Substitutions in a nanobody against cobalamin synthesis protein P47K

The target was cobalamin synthesis protein P47K from Betaproteobacteria, possibly a single domain of it: MHHHRDDIHSFVFESERAFDPMKLERYIGSLTSVYGPDMLRYKGVLYLDGVDRRVVFQGVHMLAVSDALDPWGTRTPSSKIVFIGRNLPEEAICRGLATCLVR

The starting nanobody, numbered sequentially along its chain, was: QVQLQESGGGLVQAGGSLRLSCAASGGNVIFNFMGWFRQAPGKEREFVAASSRILGVTYYADSVRGRFTISRDNAKNTVYLEMNSLKPEDTAVYYCAASAGPIEDPADPNEYDFWGQGTQVTVSS

A model of the two together, with the target as the first chain:
């Protein structure tokens, strides 16, 4: 079989619960290792426990970068991460991200 | 083959500043964490600071919070420690450390796979 269909789709994870930074670092590392070739783009703003600034996160395949932006201030902190990729298991990825939230 | 090389140590008066650098070389290794530990004579090696690769989150020992700043340059596999308001109690050999794998506690030296040879920092009163 010479061709695979390009089934590119996108999905969003959102939460007003803060991420545990250590759990999230570990999970994203695992995620990019397993699904990197099929993760065409991912980007978002992260609400991290213990960090009063908005953290921008983005990447292509296995390469990710982050940067701290302005403080949340009076905004309600929340995370929003957009994934764009080929045949990504949306439900499994969102469940995994949810395990990284603080209680 | 991975080598961590610290630089920037030396003698400084109390209240002064120093900037340590640690460059990694000798491999195609991506370090998920890079950081600094220190050991004073007669004491156990203690955590100073660490920074994560993906999220860029920084961790500090309480004794240095607000005075030391860790940063890293992922493109150069280099980590820096900017030390301000130095005290005689900061006198120690400072070691660069890195981990290619996941770590659960950035303050636990057993979680780091690679270590530098150390650089002496001496703060005189």
């Amino acid at each position: 079989m010479h061709h695979h269909r390009d089934d590119i789709h996108s999905f969003v994870f959102e939460s007003e619960r803060a991420f545990d930074p250590m759990k999230l670092e570990r999970y994203i590392g695992s995620l990019t290792s397993v699904y990197g070739p099929d993760m065409l783009r991912y980007k978002g703003v992260l609400y991290l426990d213990g960090v009063d600034r908005r953290v921008v996160f983005q990447g292509v395949h296995m390469l990710a970068v982050s940067d701290a932006l302005d403080p949340w201030g009076t905004r309600t902190p929340s995370s929003k991460i957009v994934f764009i990729g080929r045949n990504l298991p949306e439900e499994a990825i969102c469940r995994g991200l949810a395990t990284c939230l603080v209680r | 083959q991975v080598q961590l090389q610290e630089s920037g140590g030396g003698l400084v008066q109390a209240g002064g500043s120093l900037r340590l650098s640690c460059a990694a070389s000798g491999g195609n290794v991506i370090f998920n964490f890079m950081g600094w530990f220190r050991q004073a004579p007669g004491k156990e090696r203690e955590f100073v600071a660490a920074s994560s690769r993906i999220l860029g989150v920084t961790y500090y020992a309480d004794s240095v919070r607000g005075r030391f700043t860790i940063s890293r340059d992922n493109a150069k596999n280099t980590v820096y420690l900017e030390m301000n308001s130095l005290k005689p109690e900061d006198t120690a050999v400072y070691y660069c450390a890195a981990s290619a794998g996941p770590i659960e506690d950035p303050a636990d030296p057993n979680e780091y796979d690679f270590w530098g040879q150390g650089t002496q920092v001496t703060v005189s009163s």

All structures and effects on binding described here come from computation, not from experiment.

The first candidate carried R53T and Y59K, both in the nanobody's CDR2. R53 hydrogen-bonded through its backbone to target E25, and Y59 lay against target M22. The predicted effect was neutral, and the starting design remained the current lead. T53 kept the bond, which needs no particular side chain. K59 left M22, binder L55 left target P21, and binder G56 lost a backbone bond to target S66, all at little apparent net cost.

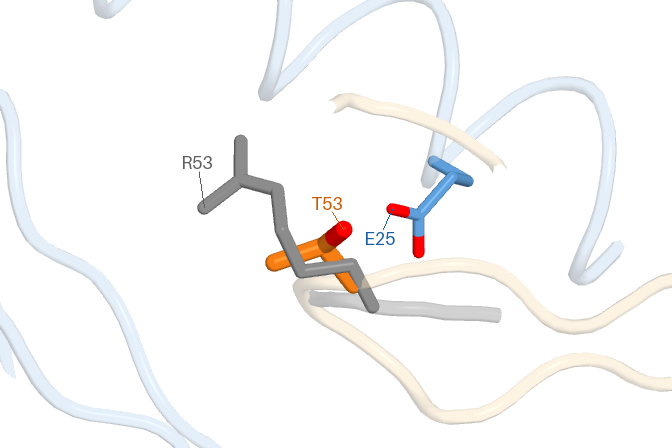
R53T beside target E25, with the old side chain in gray, the new one in orange and the target in blue. In every panel, a dashed line is a polar contact in that particular model; the text counts only contacts that most of the models share.

The next candidate combined I54H in CDR2 with I103N in CDR3. I54 nestled against target E25, I28 and F57 and made backbone hydrogen bonds to E25 and S66, whereas I103 only grazed target M22 and R26. The result was a large predicted loss. The complex could not be modelled reliably. A polar ring may suit the hydrophobic surface of I28 and F57 poorly, although I103N could also have contributed.

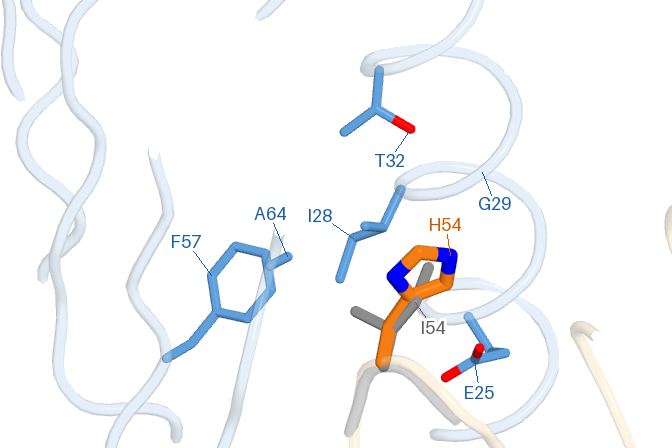
I54H among target E25, I28, G29, T32, F57 and A64.

G101P altered a CDR3 glycine that had no lasting contact with the target. Predicted binding was essentially unchanged. The proline made no lasting contact either, and the loop seemed to tolerate its more restricted backbone.

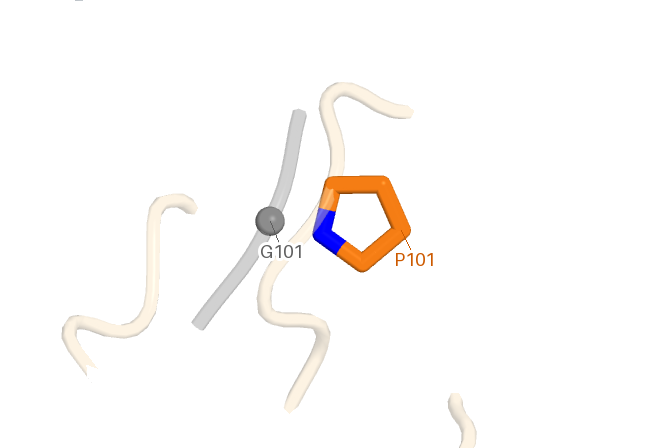
G101P, with no target residue near enough to show.

S52V and I103M were tried together. In CDR2, S52 touched target E25 and hydrogen-bonded to it, while I103 sat at the fringe of target M22 and R26. The pair was computed to be unfavorable. M103 settled against M22, and V52 still touched E25 but had no hydroxyl to offer it. Leaving a carboxylate beside a nonpolar group, without its former partner, was the likeliest cost, though neither substitution was tested alone.

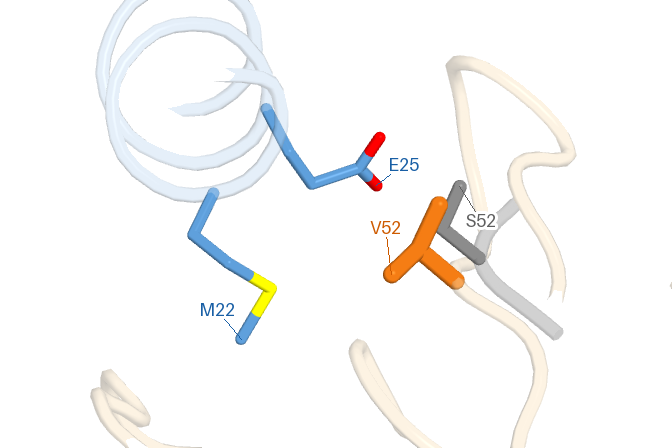
S52V next to target M22 and E25.

I54S and L55F changed adjacent CDR2 residues. I54 covered target E25, I28 and F57, L55 met target P21, L24, E25 and L48, and both bonded through the backbone to E25 and S66. The predicted effect was strongly negative. No dependable binding arrangement emerged. Serine would give up most of the nonpolar surface at 54, and phenylalanine might crowd the space at 55; either could have been responsible.

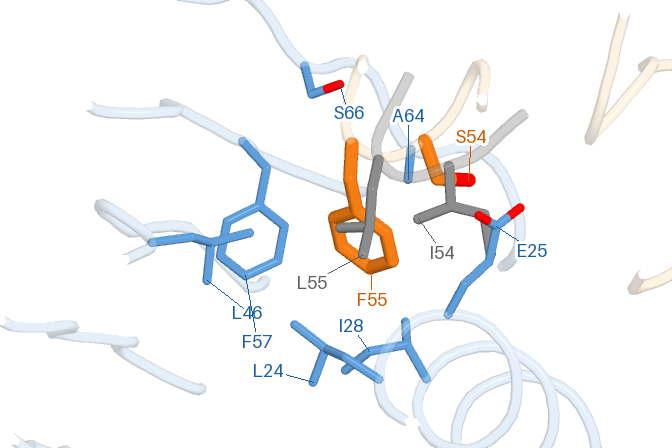
I54S and L55F with target L24, E25, I28, L46, F57, A64 and S66.

Another candidate paired S52D with Y59L, replacing the serine bonded to target E25 and the tyrosine resting on target M22. It was computed to be highly unfavorable. Its position on the target was too uncertain for contacts to be read. Aspartate would put a negative charge beside that of E25, making repulsion a plausible cause, especially as position 59 had already accepted lysine.

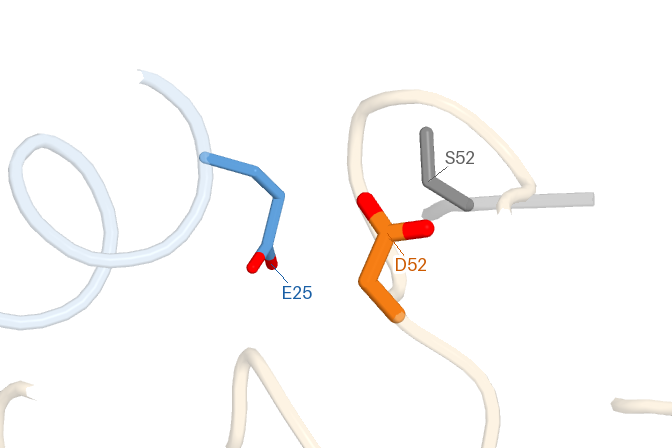
S52D beside target E25.

Y59I came with A107P in CDR3. Y59 leaned on target M22, and A107 had no persistent target contact. This gave a predicted gain, and the candidate became the current lead, carrying both substitutions forward. Neither new residue engaged the target steadily, and binder G56 lost its backbone bond to target S66, so the contacts did not explain the improvement.

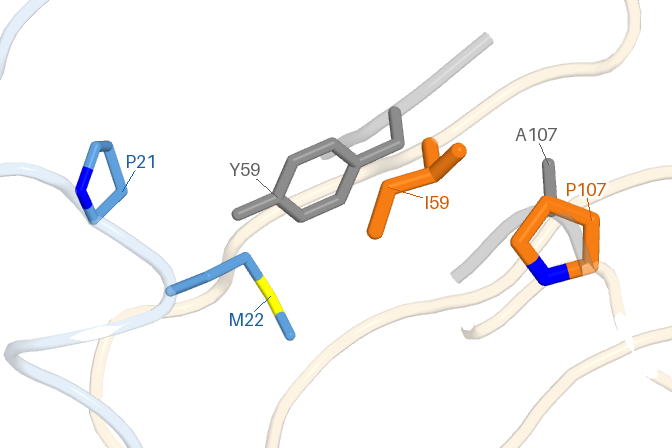
Y59I and A107P, shown with target P21 and M22.

N32K in CDR1 was combined with R53N. Binder N32 brushed target E25, and R53 bonded to the same glutamate through its backbone. There was no clear predicted change from the current lead. K32 only skimmed target E25 and G29, N53 preserved the bond, and binder L55 slipped off target P21. Adding a positive charge near E25 while removing another brought no evident benefit.

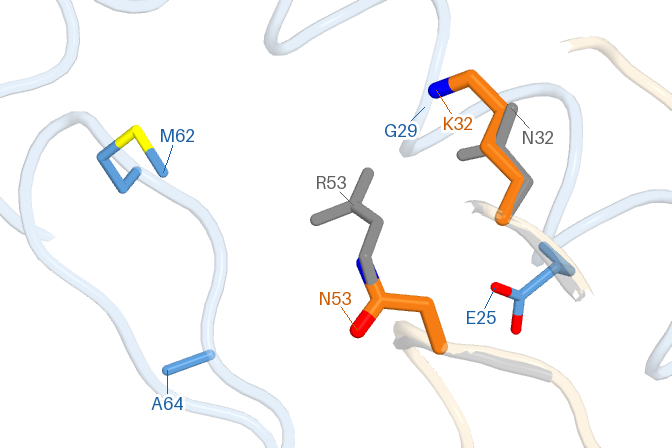
N32K and R53N with target E25, G29, M62 and A64.

N32G and P107A removed the side chain that brushed target E25 and restored alanine at a position with no stable target contact. The pair was computed to be neutral, so the current lead kept N32 and P107. G32 remained marginal, A107 stayed off the target, and binder F33 picked up contact with E25. This hinted that the proline was not essential to the earlier gain, unless N32G compensated for its removal.

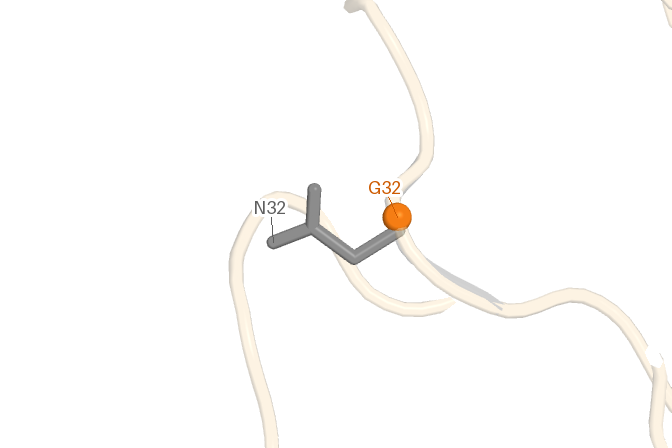
N32G, with no target residue within drawing range.

I54L was tested alone. In the current lead, I54 fitted against target E25, I28, F57 and A64, with backbone bonds to E25 and S66. A predicted loss followed. Leucine still bonded to E25 and S66, touched I28, F57 and A64, and reached target V65, but it no longer lay against E25. Because the two isomers are similarly hydrophobic, shape probably mattered: isoleucine branches closer to the backbone and may fill this site more snugly.

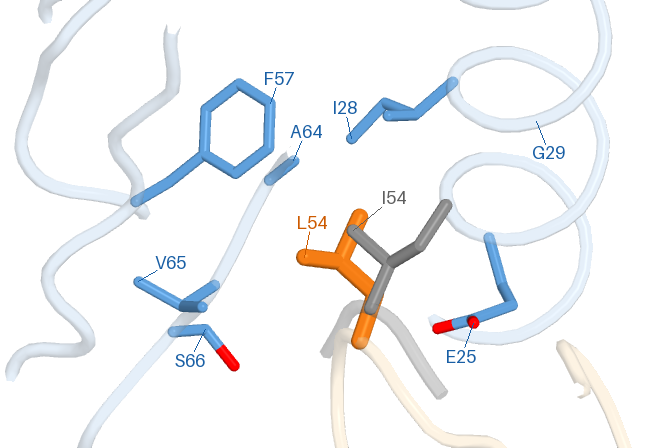
I54L surrounded by target E25, I28, G29, F57, A64, V65 and S66.

S52K and V57F replaced the hydroxyl partner of target E25 and a CDR2 valine that touched target P21. Their predicted effect was sharply negative. The model offered no trustworthy complex. Although lysine complements glutamate in charge, it may have been too long for the space serine occupied, and the added aromatic bulk near P21 could also have interfered.

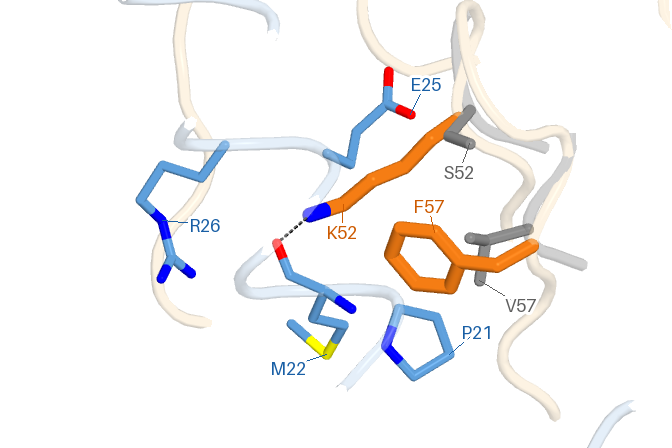
S52K and V57F facing target P21, M22, E25 and R26.

N110D changed a CDR3 residue that made no sustained contact with the target. The predicted effect was negligible. Aspartate also stayed clear, so its charge presumably had little to attract or repel across the interface.

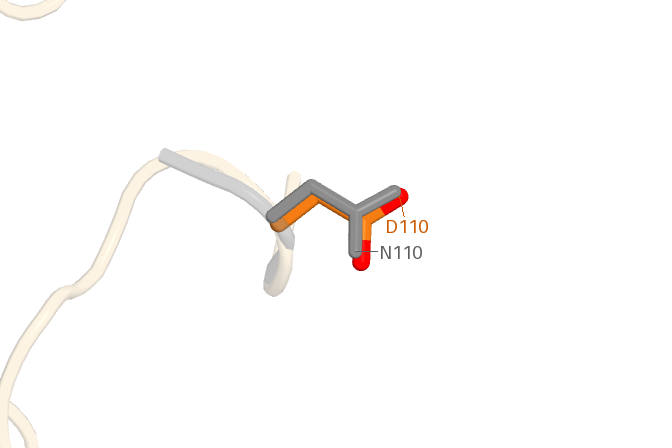
N110D, with no target residue close enough to appear.

N28T in CDR1 was paired with V57T. Binder N28 had no regular target contact, while V57 rested on target P21. The predicted effect was negative. T28 remained off the interface, and T57 still met P21. Threonine resembles valine in shape but swaps a methyl for a hydroxyl, probably a poorer match for the nonpolar proline ring. An indirect effect of N28T could not be excluded.

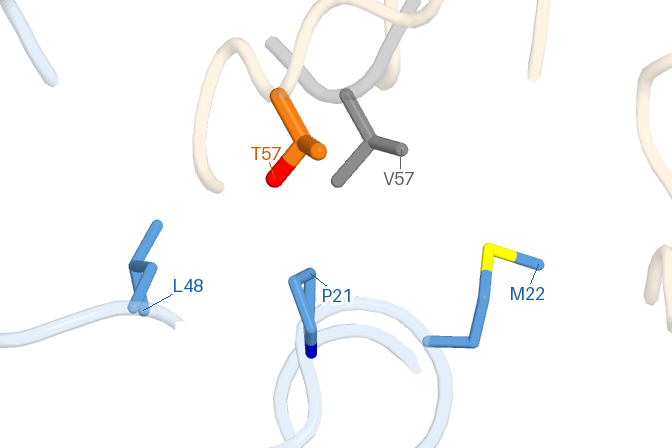
V57T near target P21, M22 and L48.

F33L in CDR1 and E104Y in CDR3 formed the next candidate. F33 contacted target M22, and E104 made a salt bridge with target R26. The combination was computed to be favorable and became the current lead, retaining both substitutions. L33 had no steady target contact and Y104 only just reached R26, while binder L55 and P106 lost their contacts with target P21 and M22, respectively. These losses did not account for the gain, but the salt bridge was evidently dispensable in this combination.

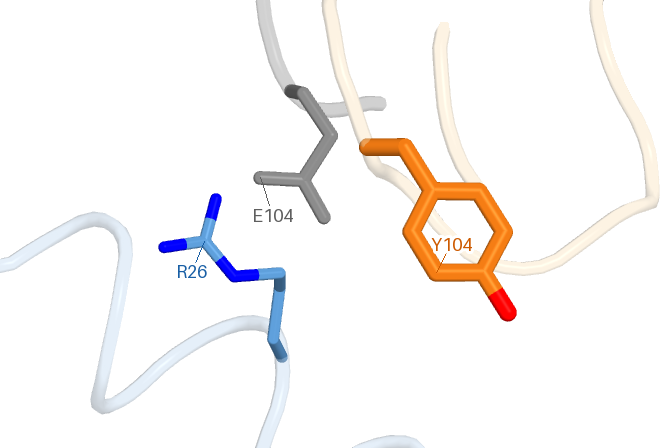
E104Y beside target R26.

S52N and R53Y altered neighbors that both bonded to target E25, S52 through its side chain and R53 through its backbone. A large loss was predicted. The nanobody could not be placed with confidence. Asparagine can donate hydrogen bonds, but its larger amide may not fit where the hydroxyl did. Position 53 had accepted threonine and asparagine, though that did not establish that it had room for tyrosine.

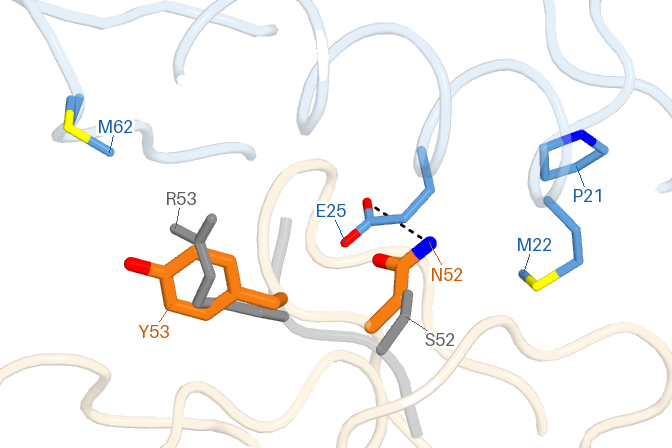
S52N and R53Y with target P21, M22, E25 and M62.

S52T changed only the serine that touched and hydrogen-bonded to target E25. The predicted effect was positive, and T52 was carried forward in a new current lead. Threonine kept both interactions with E25 and added contact with target M22, probably through its extra methyl group. A compact side chain bearing a hydroxyl thus appeared to be the requirement, consistent with the predicted losses of the candidates containing valine, aspartate, lysine or asparagine here.

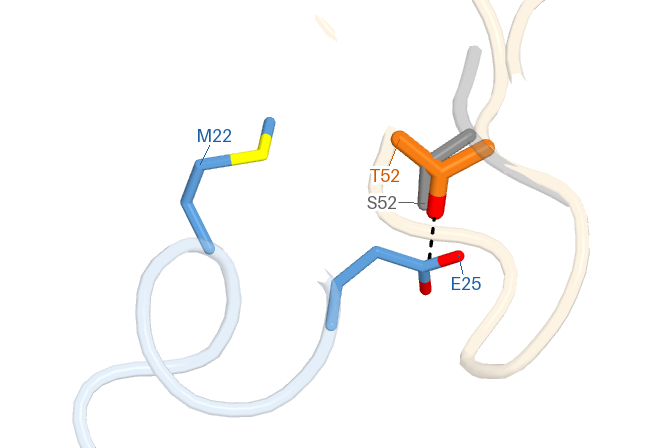
S52T alongside target M22 and E25.

I59L replaced an isoleucine that, in the current lead, now touched target M22. Predicted binding stayed about level, and I59 was retained. Leucine made the same contact, suggesting that this position was less sensitive to branching than 54. It also pointed to S52D as the likelier cause of the earlier loss with S52D and Y59L.

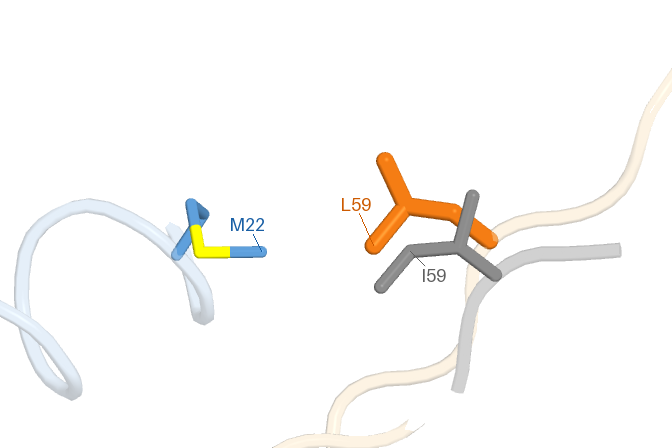
I59L next to target M22.

D105Y substituted a CDR3 aspartate with no consistent target contact. It was computed to make little difference. The tyrosine found no partner on the target, so its extra surface apparently went unused.

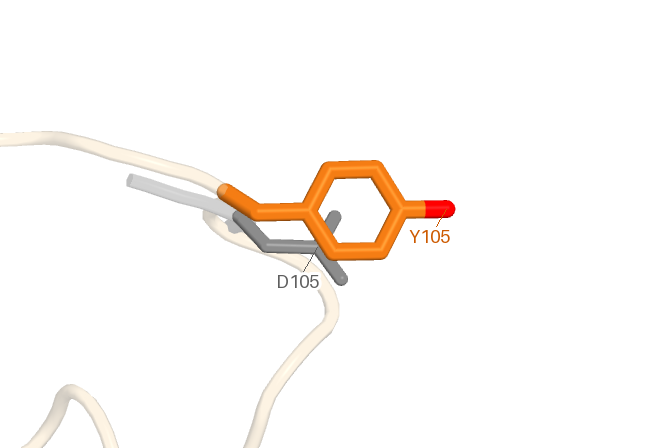
D105Y, with no target residue near enough to draw.

I54T and L55I were introduced together. I54 lay against target E25, I28, F57 and A64 and made backbone bonds to E25 and S66; L55 touched target P21, L24 and E25, also with a backbone bond to E25. The outcome was a large predicted loss. T54 added a side-chain hydrogen bond to E25 but gave up its nonpolar contact with it and the bond to S66. I55 gained a backbone bond to S66 and reached target L46 and F57, while binder N74 bonded to the backbone of target A64 and I103 met target M22. The added contacts did not compensate, perhaps because a smaller, polar residue suited position 54 poorly or because the altered branching at 55 strained the loop.

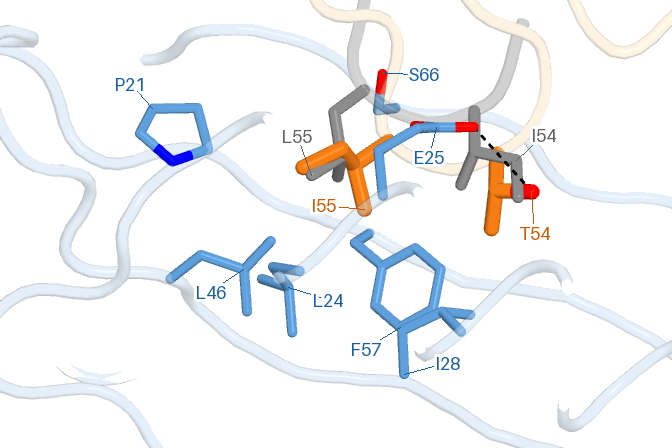
I54T and L55I amid target P21, L24, E25, I28, L46, F57 and S66.

The best design overall was the S52T candidate, which also carried F33L, Y59I, E104Y and A107P. It showed a large predicted gain over the starting nanobody, and its interface was modelled with confidence. Its sequence was: QVQLQESGGGLVQAGGSLRLSCAASGGNVIFNLMGWFRQAPGKEREFVAASTRILGVTIYADSVRGRFTISRDNAKNTVYLEMNSLKPEDTAVYYCAASAGPIYDPPDPNEYDFWGQGTQVTVSS

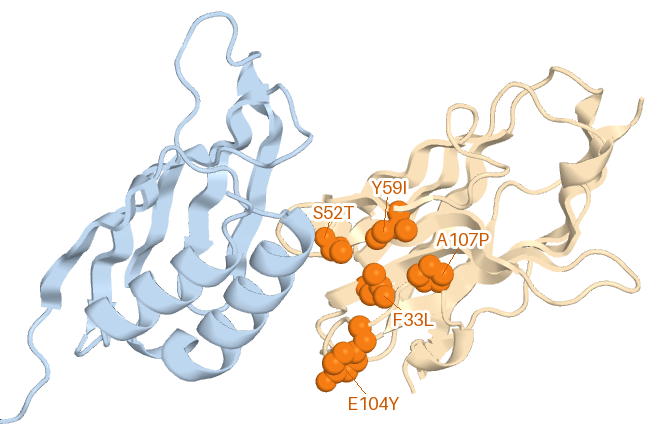
The final complex, with the target in pale blue, the nanobody in pale orange and the side chains that differ from the start as orange spheres.

The predictions favored a binder whose CDR2 surrounded target E25, offering it a hydroxyl from position 52 and backbone hydrogen bonds from 53, 54 and 55. Threonine was the best residue tried at 52 and also reached target M22. Isoleucine was preferred at 54, against target I28, F57 and A64, with a backbone bond to target S66. Leucine at 55 covered target P21 and L24, valine at 57 met P21 and M22, and either isoleucine or leucine served at 59 against M22. At the edges of the final interface, binder R53 bonded to the backbone of target M62, and the backbones of binder I103 and Y104 bonded to target R26.

The predictions argued against losing the hydroxyl at 52 or adding charge or much bulk there, and against replacing I54, even with leucine. Candidates that changed L55 or V57 also had predicted losses, though always alongside another substitution. Changes at 101, 105 and 110, away from the target, had little computed effect. Overall, the predictions favored closely fitting aliphatic side chains around a glutamate well supplied with hydrogen bonds, and extra contacts alone did not guarantee a gain.